# Replacements in a minibinder against cyclic pyranopterin monophosphate synthase

The target was bacterial cyclic pyranopterin monophosphate synthase.

Target sequence: MKDFSHLDAQGNPAMVDVGAKAVTHRTARARSIVMLNEEIMQHLTGTDIQTKKGPVFQTAIVAGTMAAKRTDELIPLCHSLGLENCRITITTEGHDAIVDCLVSTEGKTGVEMEALVGASVAALTIYDMCKAFSHDIVIRETKLLEKTGGKRDFRRD

Starting binder: GRFRFSPEEQLQYAEFARWELQNPDLPPGIRARLQALLRYDAAAWRVAWDLMEELLEFMFQQN

Backbone model:
Amino acid sequence: MKDFSHLDAQGNPAMVDVGAKAVTHRTARARSIVMLNEEIMQHLTGTDIQTKKGPVFQTAIVAGTMAAKRTDELIPLCHSLGLENCRITITTEGHDAIVDCLVSTEGKTGVEMEALVGASVAALTIYDMCKAFSHDIVIRETKLLEKTGGKRDFRRD
Amino acid sequence: GRFRFSPEEQLQYAEFARWELQNPDLPPGIRARLQALLRYDAAAWRVAWDLMEELLEFMFQQN
Repeated sequence: MKDFSHLDAQGNPAMVDVGAKAVTHRTARARSIVMLNEEIMQHLTGTDIQTKKGPVFQTAIVAGTMAAKRTDELIPLCHSLGLENCRITITTEGHDAIVDCLVSTEGKTGVEMEALVGASVAALTIYDMCKAFSHDIVIRETKLLEKTGGKRDFRRD
Repeated sequence: GRFRFSPEEQLQYAEFARWELQNPDLPPGIRARLQALLRYDAAAWRVAWDLMEELLEFMFQQN
């Protein structure tokens, strides 16, 4: 009664190697949430937190983008990819910094790790630059929100 | 290969460069190269990855 996943041209059970993946437009979006506090948020000027070392969010965007492009150097089992674009945005909600990292490429593999690395390194940069004000900082979560263009799309919600 | 920045990434990094150029303590070599980025010199953007690494290291040492 049990049928195998595929049949060959003669109707016999076969394990099919679906090996070669197509080059497609692939995207991934990840989010990290950094819980800051009131003391840190007092340094918010406009849309960025100012420190002696520089602007926190703009610096985090630069660091995160460079990290996403170097994901193969950080995550040993990830292959090198050329990203077409990496867009990191950082907004605030209450005392939280919300980091979104959206990456895109044309390729045969997904870019979810690049998105996660970008969001993570941006979050760590926020932590590092704000700790002079307070160590009461928590990177609450880092998670994949969406990926497209591969075998199966994913959307969190 | 040497990493390149997309047009959108260049726009974001130009804003970062403008902020950092307000720092009177910037090394003159870094300052000149950041100014070249803001003039949208294609040769400067081709090597901007190395400049960003140097700038981030300088900012780290400001502690």

Nothing was measured in a lab: every structure and outcome here was computed.

## E9Q and N63W

Binder Glu9 touched target Thr65, formed a salt bridge with Lys69 and hydrogen-bonded to the Cys86 backbone, while binder Asn63 rested against target Lys53. With E9Q and N63W, the target was predicted to find the binder a looser partner than the starting design. No reliable pose emerged. Glutamine lacks glutamate's charge, so losing the salt bridge may have contributed.

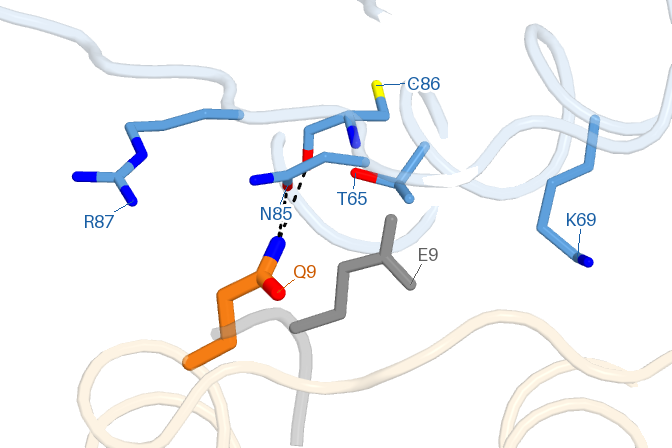
E9Q, with the old side chain gray, the new one orange, and target residues including Thr65, Lys69 and Cys86 blue. Dashes in these pictures mark polar contacts in a single prediction; only those that persist from model to model count as bonds in the text.

## Q12N and L56F

Binder Gln12 hydrogen-bonded to the target's Ile88 backbone, and binder Leu56 only grazed target Thr59, Val62 and Met66. The mutant bearing Q12N and L56F far outperformed the starting design in the predictions, and both replacements were kept. Asn12 met target Ile61, and Phe56 lay against target Val62 and Ala63. The larger ring probably filled hydrophobic space better, though either replacement could have helped.

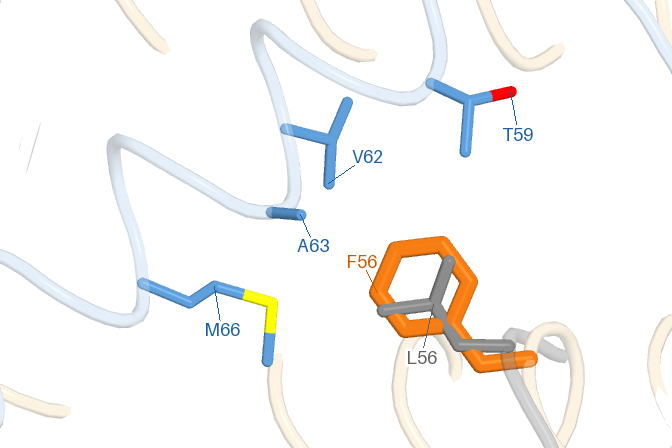
L56F beside target Thr59, Val62, Ala63 and Met66.

## W49V and F56M

Binder Trp49 covered target Met66, Lys69 and Arg70, while Phe56 met target Val62 and Ala63. With W49V and F56M, modelled association was strongly disfavored relative to the best design so far. Val49 scarcely reached the target, whereas Met56 kept the ring's partners and added target Met66. A flexible chain may have fitted this patch less snugly than a ring.

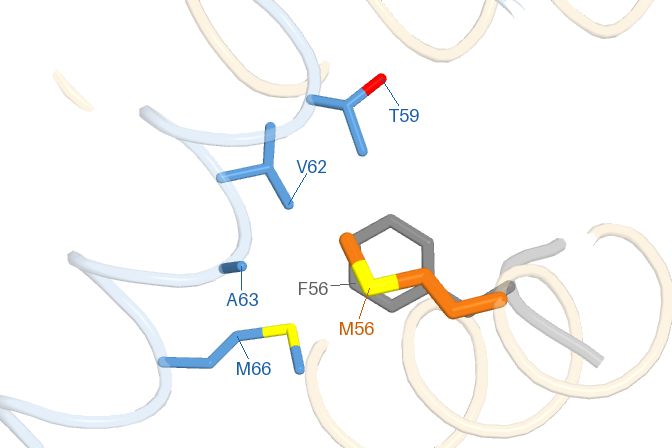
F56M beside target Val62, Ala63 and Met66.

## F5M and E9F

Binder Phe5 leaned on target Met66 and Lys69, and Glu9 paired with that same lysine. The prediction for F5M with E9F was severely impaired binding. The pose was uncertain, but phenylalanine could supply neither glutamate's charge nor its hydrogen bond, a plausible cost.

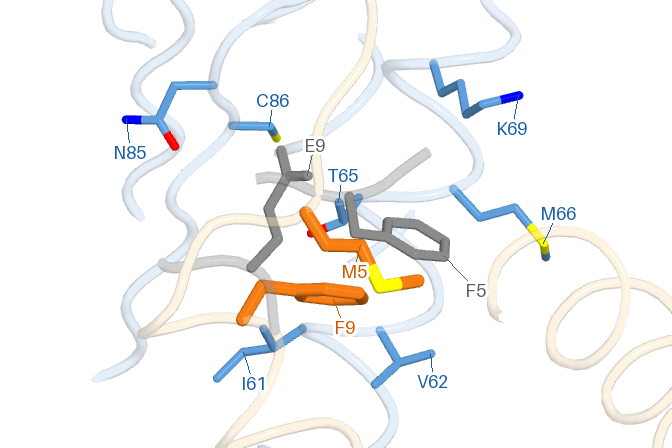
E9F and F5M near target Thr65, Met66, Lys69 and Cys86.

## E9D, E15N and N63M

These replacements changed binder Glu9, which linked target Lys69 and Cys86; Glu15, which touched target Gln58; and Asn63, which brushed target Lys52 and Lys53. The mutant was expected to bind far more weakly than the best design so far, and it could not be placed reliably. Aspartate kept the charge but was perhaps too short to reach both partners.

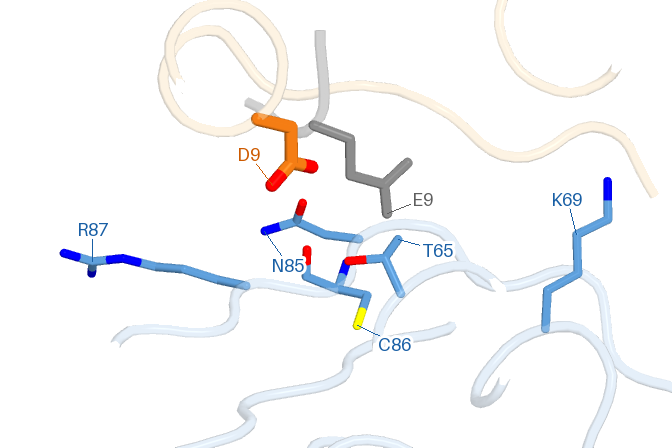
E9D near target Thr65, Lys69 and Cys86.

## E9K and F56G

E9K reversed the binder's charge opposite target Lys69, and F56G removed the ring lying on target Val62 and Ala63. Together they made the binder a much looser predicted partner, with no dependable pose. Charge repulsion, lost hydrophobic contact and glycine's tendency to loosen helices were all possible causes.

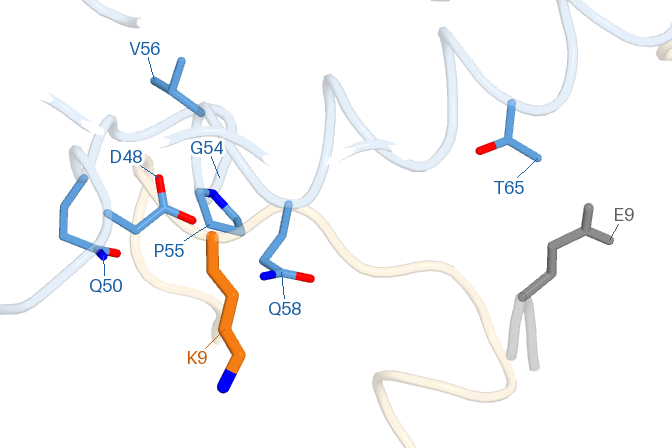
E9K laid onto the earlier design's pose, with target residues including Pro55, Gln58 and Thr65.

## E15Q, F16T and W49I

Binder Glu15 touched target Gln58, Phe16 spanned target Pro55, Gln58, Thr59 and Val62, and Trp49 covered target Met66, Lys69 and Arg70. The mutant bearing all three replacements was computed to fall far short of the best design so far. Its contacts were unresolved, but small, polar threonine may have covered Phe16's patch poorly.

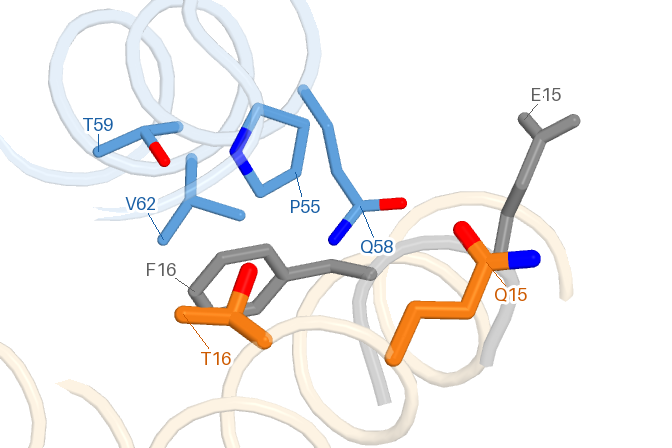
F16T and E15Q near target Pro55, Gln58, Thr59 and Val62.

## E8I, M52F and N63E

Binder Glu8 hydrogen-bonded to target Asn85 and formed a salt bridge with Arg87. Binder Met52 touched target Val62 and Met66, and Asn63 skimmed target Lys52 and Lys53. With these replacements, predicted association was disfavored relative to the best design so far. Ile8 still touched Arg87, Phe52 kept only Met66, and Glu63 remained peripheral. The missing polar bonds at position 8 likely contributed.

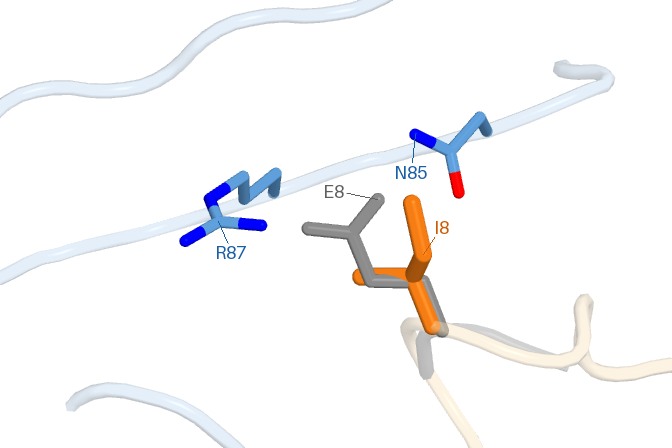
E8I beside target Asn85 and Arg87.

## F5V and E20R

Binder Phe5 sat against target Met66 and Lys69, while Glu20 hardly reached target Lys53, Gly54 and Pro55. The computed result for F5V with E20R was impaired binding. Arg20 gained a hydrogen bond to the Lys53 backbone, but Val5 merely brushed Lys69. The lost packing may have outweighed the new bond.

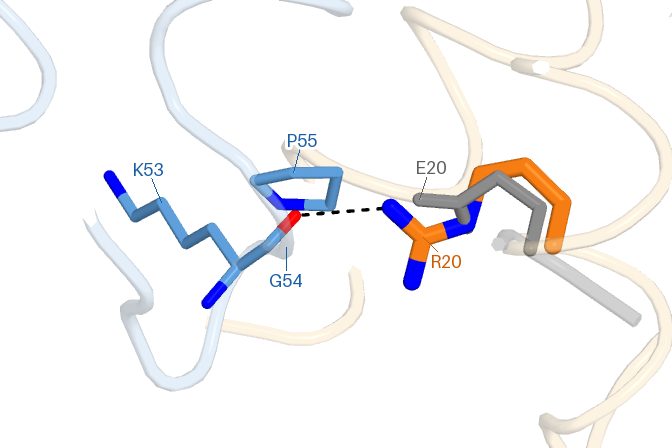
E20R beside target Lys53, Gly54 and Pro55.

## R2Y and N12Q

Binder Arg2 touched target Lys69 and formed salt bridges with Asp72 and Glu73, while binder Asn12 met target Ile61. This mutant was expected to bind more weakly than the best design so far. Tyr2 lay against target Lys69 and Gly82, and Gln12 kept Ile61 while regaining the bond to target Ile88. Losing the salt bridges or restoring the longer amide could explain the decline.

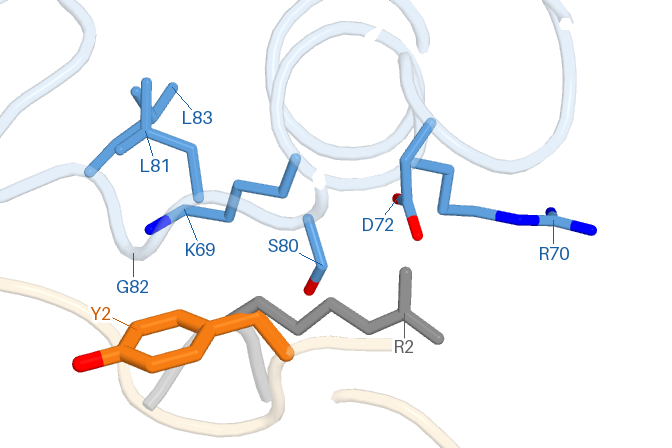
R2Y near target Lys69, Asp72 and Gly82.

## E8W and W19D

Binder Glu8 engaged target Asn85 and Arg87, and Trp19 rested on target Gln50, Pro55 and Gln58. With E8W and W19D, the target was predicted to find the binder a far looser partner. No trustworthy pose resulted. Tryptophan's inability to form the Arg87 salt bridge may have mattered, as may the new charge at position 19.

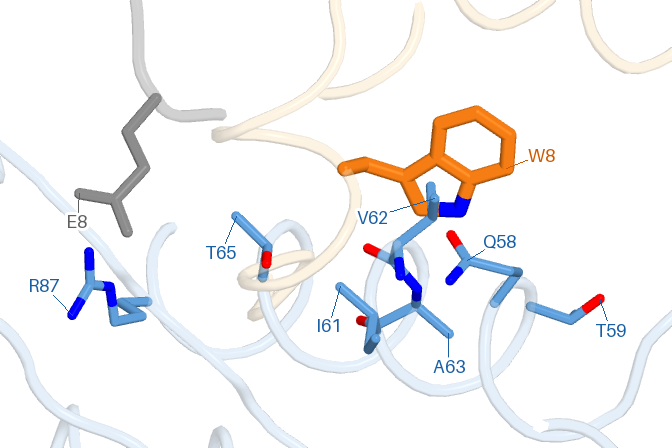
E8W laid onto the earlier design's pose, with target residues including Ile61, Thr65 and Arg87.

## W19T and W49D

W19T and W49D removed two binder tryptophans, the first from target Gln50, Pro55 and Gln58, the second from target Met66, Lys69 and Arg70. The mutant outperformed the best design so far in the predictions, and both replacements were carried forward. Thr19 kept Pro55 and hydrogen-bonded to Gln58, while Asp49 touched Met66. Binder Phe56 also gained Met66, and binder Phe60 and Gln62 reached target Lys53. Smaller side chains perhaps let the helices settle closer.

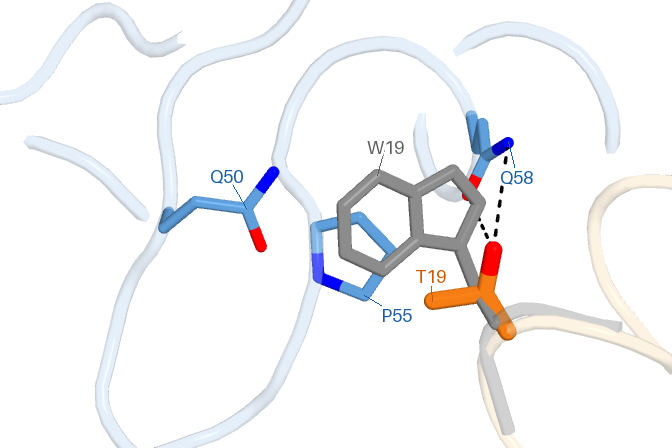
W19T beside target Gln50, Pro55 and Gln58.

## E9D and F56W

Binder Glu9 still linked target Lys69 and Cys86, and Phe56 now covered target Thr59, Val62, Ala63 and Met66. With E9D and F56W, modelled association was heavily disfavored relative to the best design so far. No convincing pose appeared, and aspartate's shorter reach was again a possible cause.

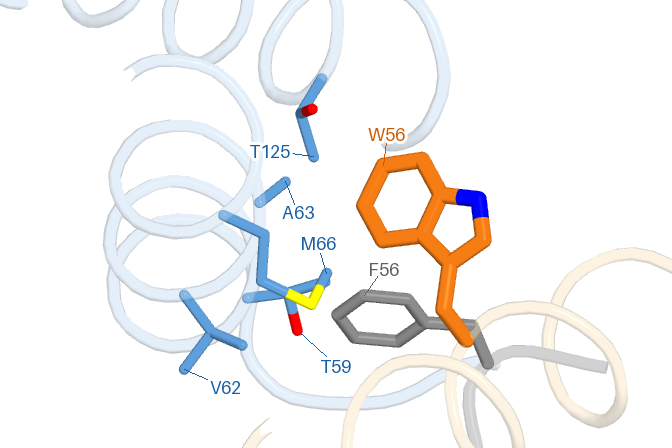
F56W near target Val62, Ala63, Met66 and Thr125.

## N12E and F56W

Here F56W, on the patch around target Val62, accompanied N12E, which changed the binder's contact with target Ile61. The prediction was impaired binding. Both new side chains kept their predecessors' partners, but binder Met59 lost target Thr59, and binder Phe60 and Gln62 lost target Lys53. The bulkier ring may have lifted the end of its helix away.

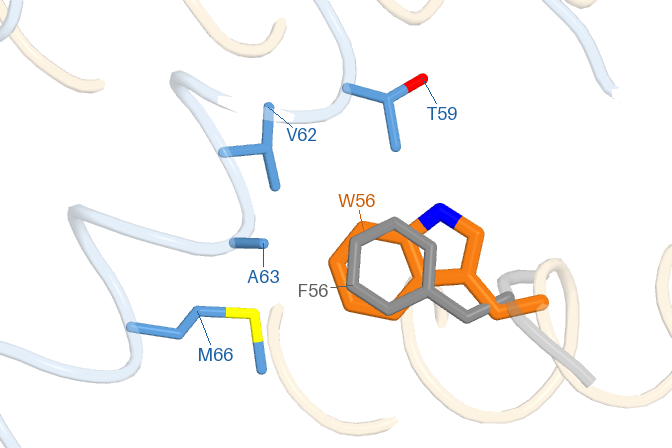
F56W beside target Thr59, Val62, Ala63 and Met66.

## Y13V, F16L and T19Q

Binder Tyr13 touched target Val62 and Thr65, Phe16 spanned target Pro55, Gln58, Thr59 and Val62, and Thr19 engaged target Pro55 and Gln58. The mutant was expected to bind more strongly than the best design so far, and all three replacements were kept. Val13 retained Val62, Leu16 covered the same patch as before, and Gln19 kept Pro55. Binder Phe3 gained target Met66 and Arg70, and Phe5 gained target Thr65, suggesting that a slimmer helix let the preceding loop fit better.

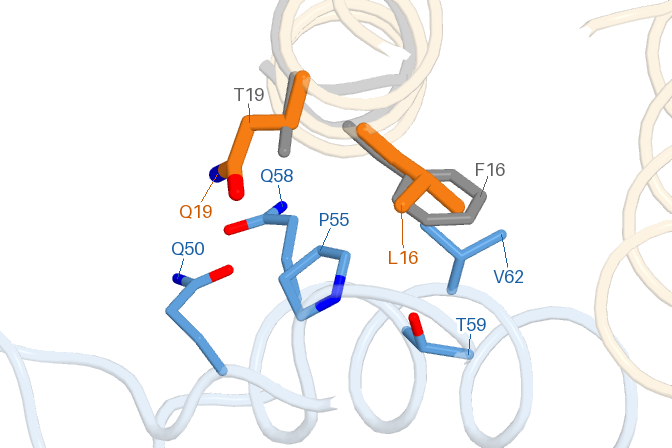
F16L and T19Q near target Pro55, Gln58, Thr59 and Val62.

## F5M and L16N

Binder Phe5 lay on target Thr65 and Met66, and Leu16 on the patch around target Pro55 and Val62. Introducing F5M and L16N gave a much looser predicted partner, with no reliable placement. Polar asparagine probably suited that patch poorly, although F5M had also appeared in an earlier steep decline.

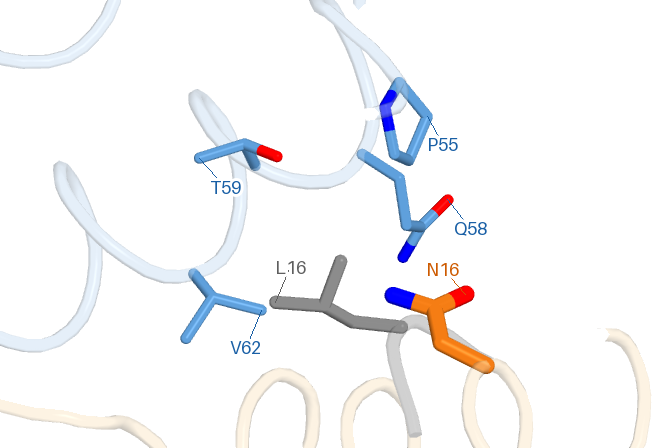
L16N laid onto the earlier design's pose, near target Pro55, Gln58, Thr59 and Val62.

## E9T and V13N

Binder Glu9 engaged target Thr65, Lys69 and Cys86, and Val13 touched target Val62. The mutant bearing E9T and V13N was computed to greatly underperform the best design so far. It adopted a different pose, with Asn13 on target Met66 and Thr9 making no lasting contact. Glutamate had probably helped hold the binder in register.

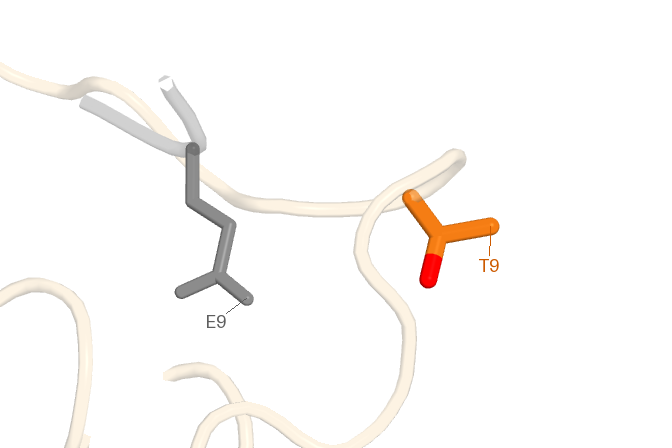
E9T, with the old binder laid onto the new pose and no target residue close enough to draw.

## E8R and E20R

Binder Glu8 paired with target Asn85 and Arg87, while Glu20 only skirted target Lys53, Gly54 and Pro55. With E8R and E20R, predicted association was strongly disfavored relative to the best design so far. The pose was unresolved, but the new arginines may have been repelled by Arg87 and Lys53.

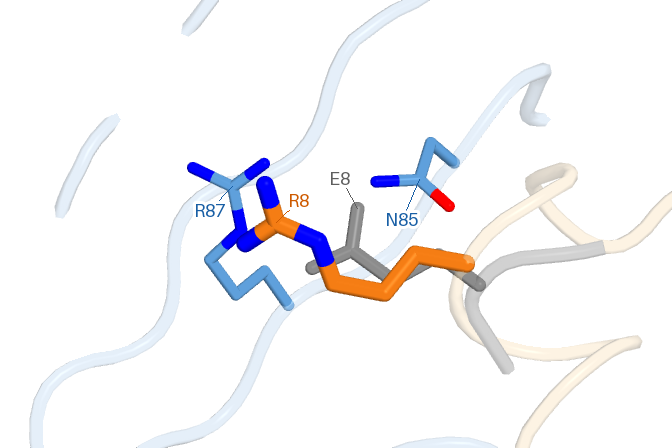
E8R laid onto the earlier design's pose, beside target Asn85 and Arg87.

## What the predictions favored

The best design overall carried Q12N, Y13V, F16L, W19Q, W49D and L56F, and its predicted binding ranked far above that of the start.

Final binder: GRFRFSPEEQLNVAELARQELQNPDLPPGIRARLQALLRYDAAAWRVADDLMEELFEFMFQQN

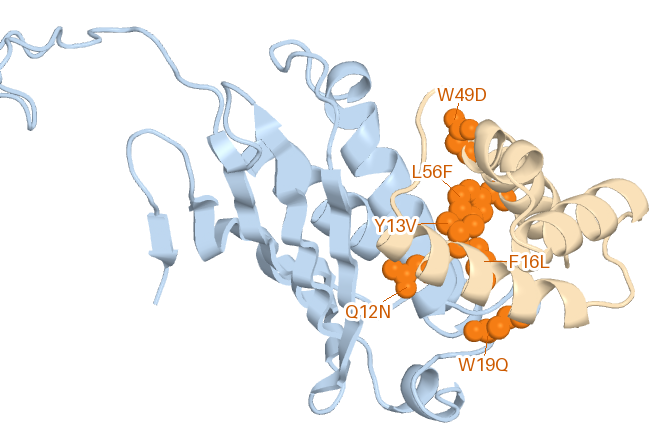
The final complex, with the target pale blue, the binder pale orange and side chains that differ from the start as orange spheres.

Because replacements always came in groups, each position's preference remained an inference. The predictions favored glutamate at binder position 9, linking target Lys69 to the Cys86 backbone, and at position 8, facing target Asn85 and Arg87. Every mutant that altered either fared worse.

Along the target surface from Pro55 to Met66, they favored hydrophobic side chains of matching size: phenylalanine at binder positions 5 and 56, and leucine or phenylalanine at 16. Binder Phe3, Met52 and Met59 added packing, Asn12 met target Ile61, and binder Arg2 and Glu53 paired with target Glu73 and Arg70, respectively. Large aromatics were dispensable at binder positions 13, 19 and 49.

The binder changes to avoid, by these predictions, were removing or reversing the charge at 8 or 9, shortening Glu9, placing a small polar residue at 16, giving up the ring at 5 or 56, and enlarging Phe56 to tryptophan.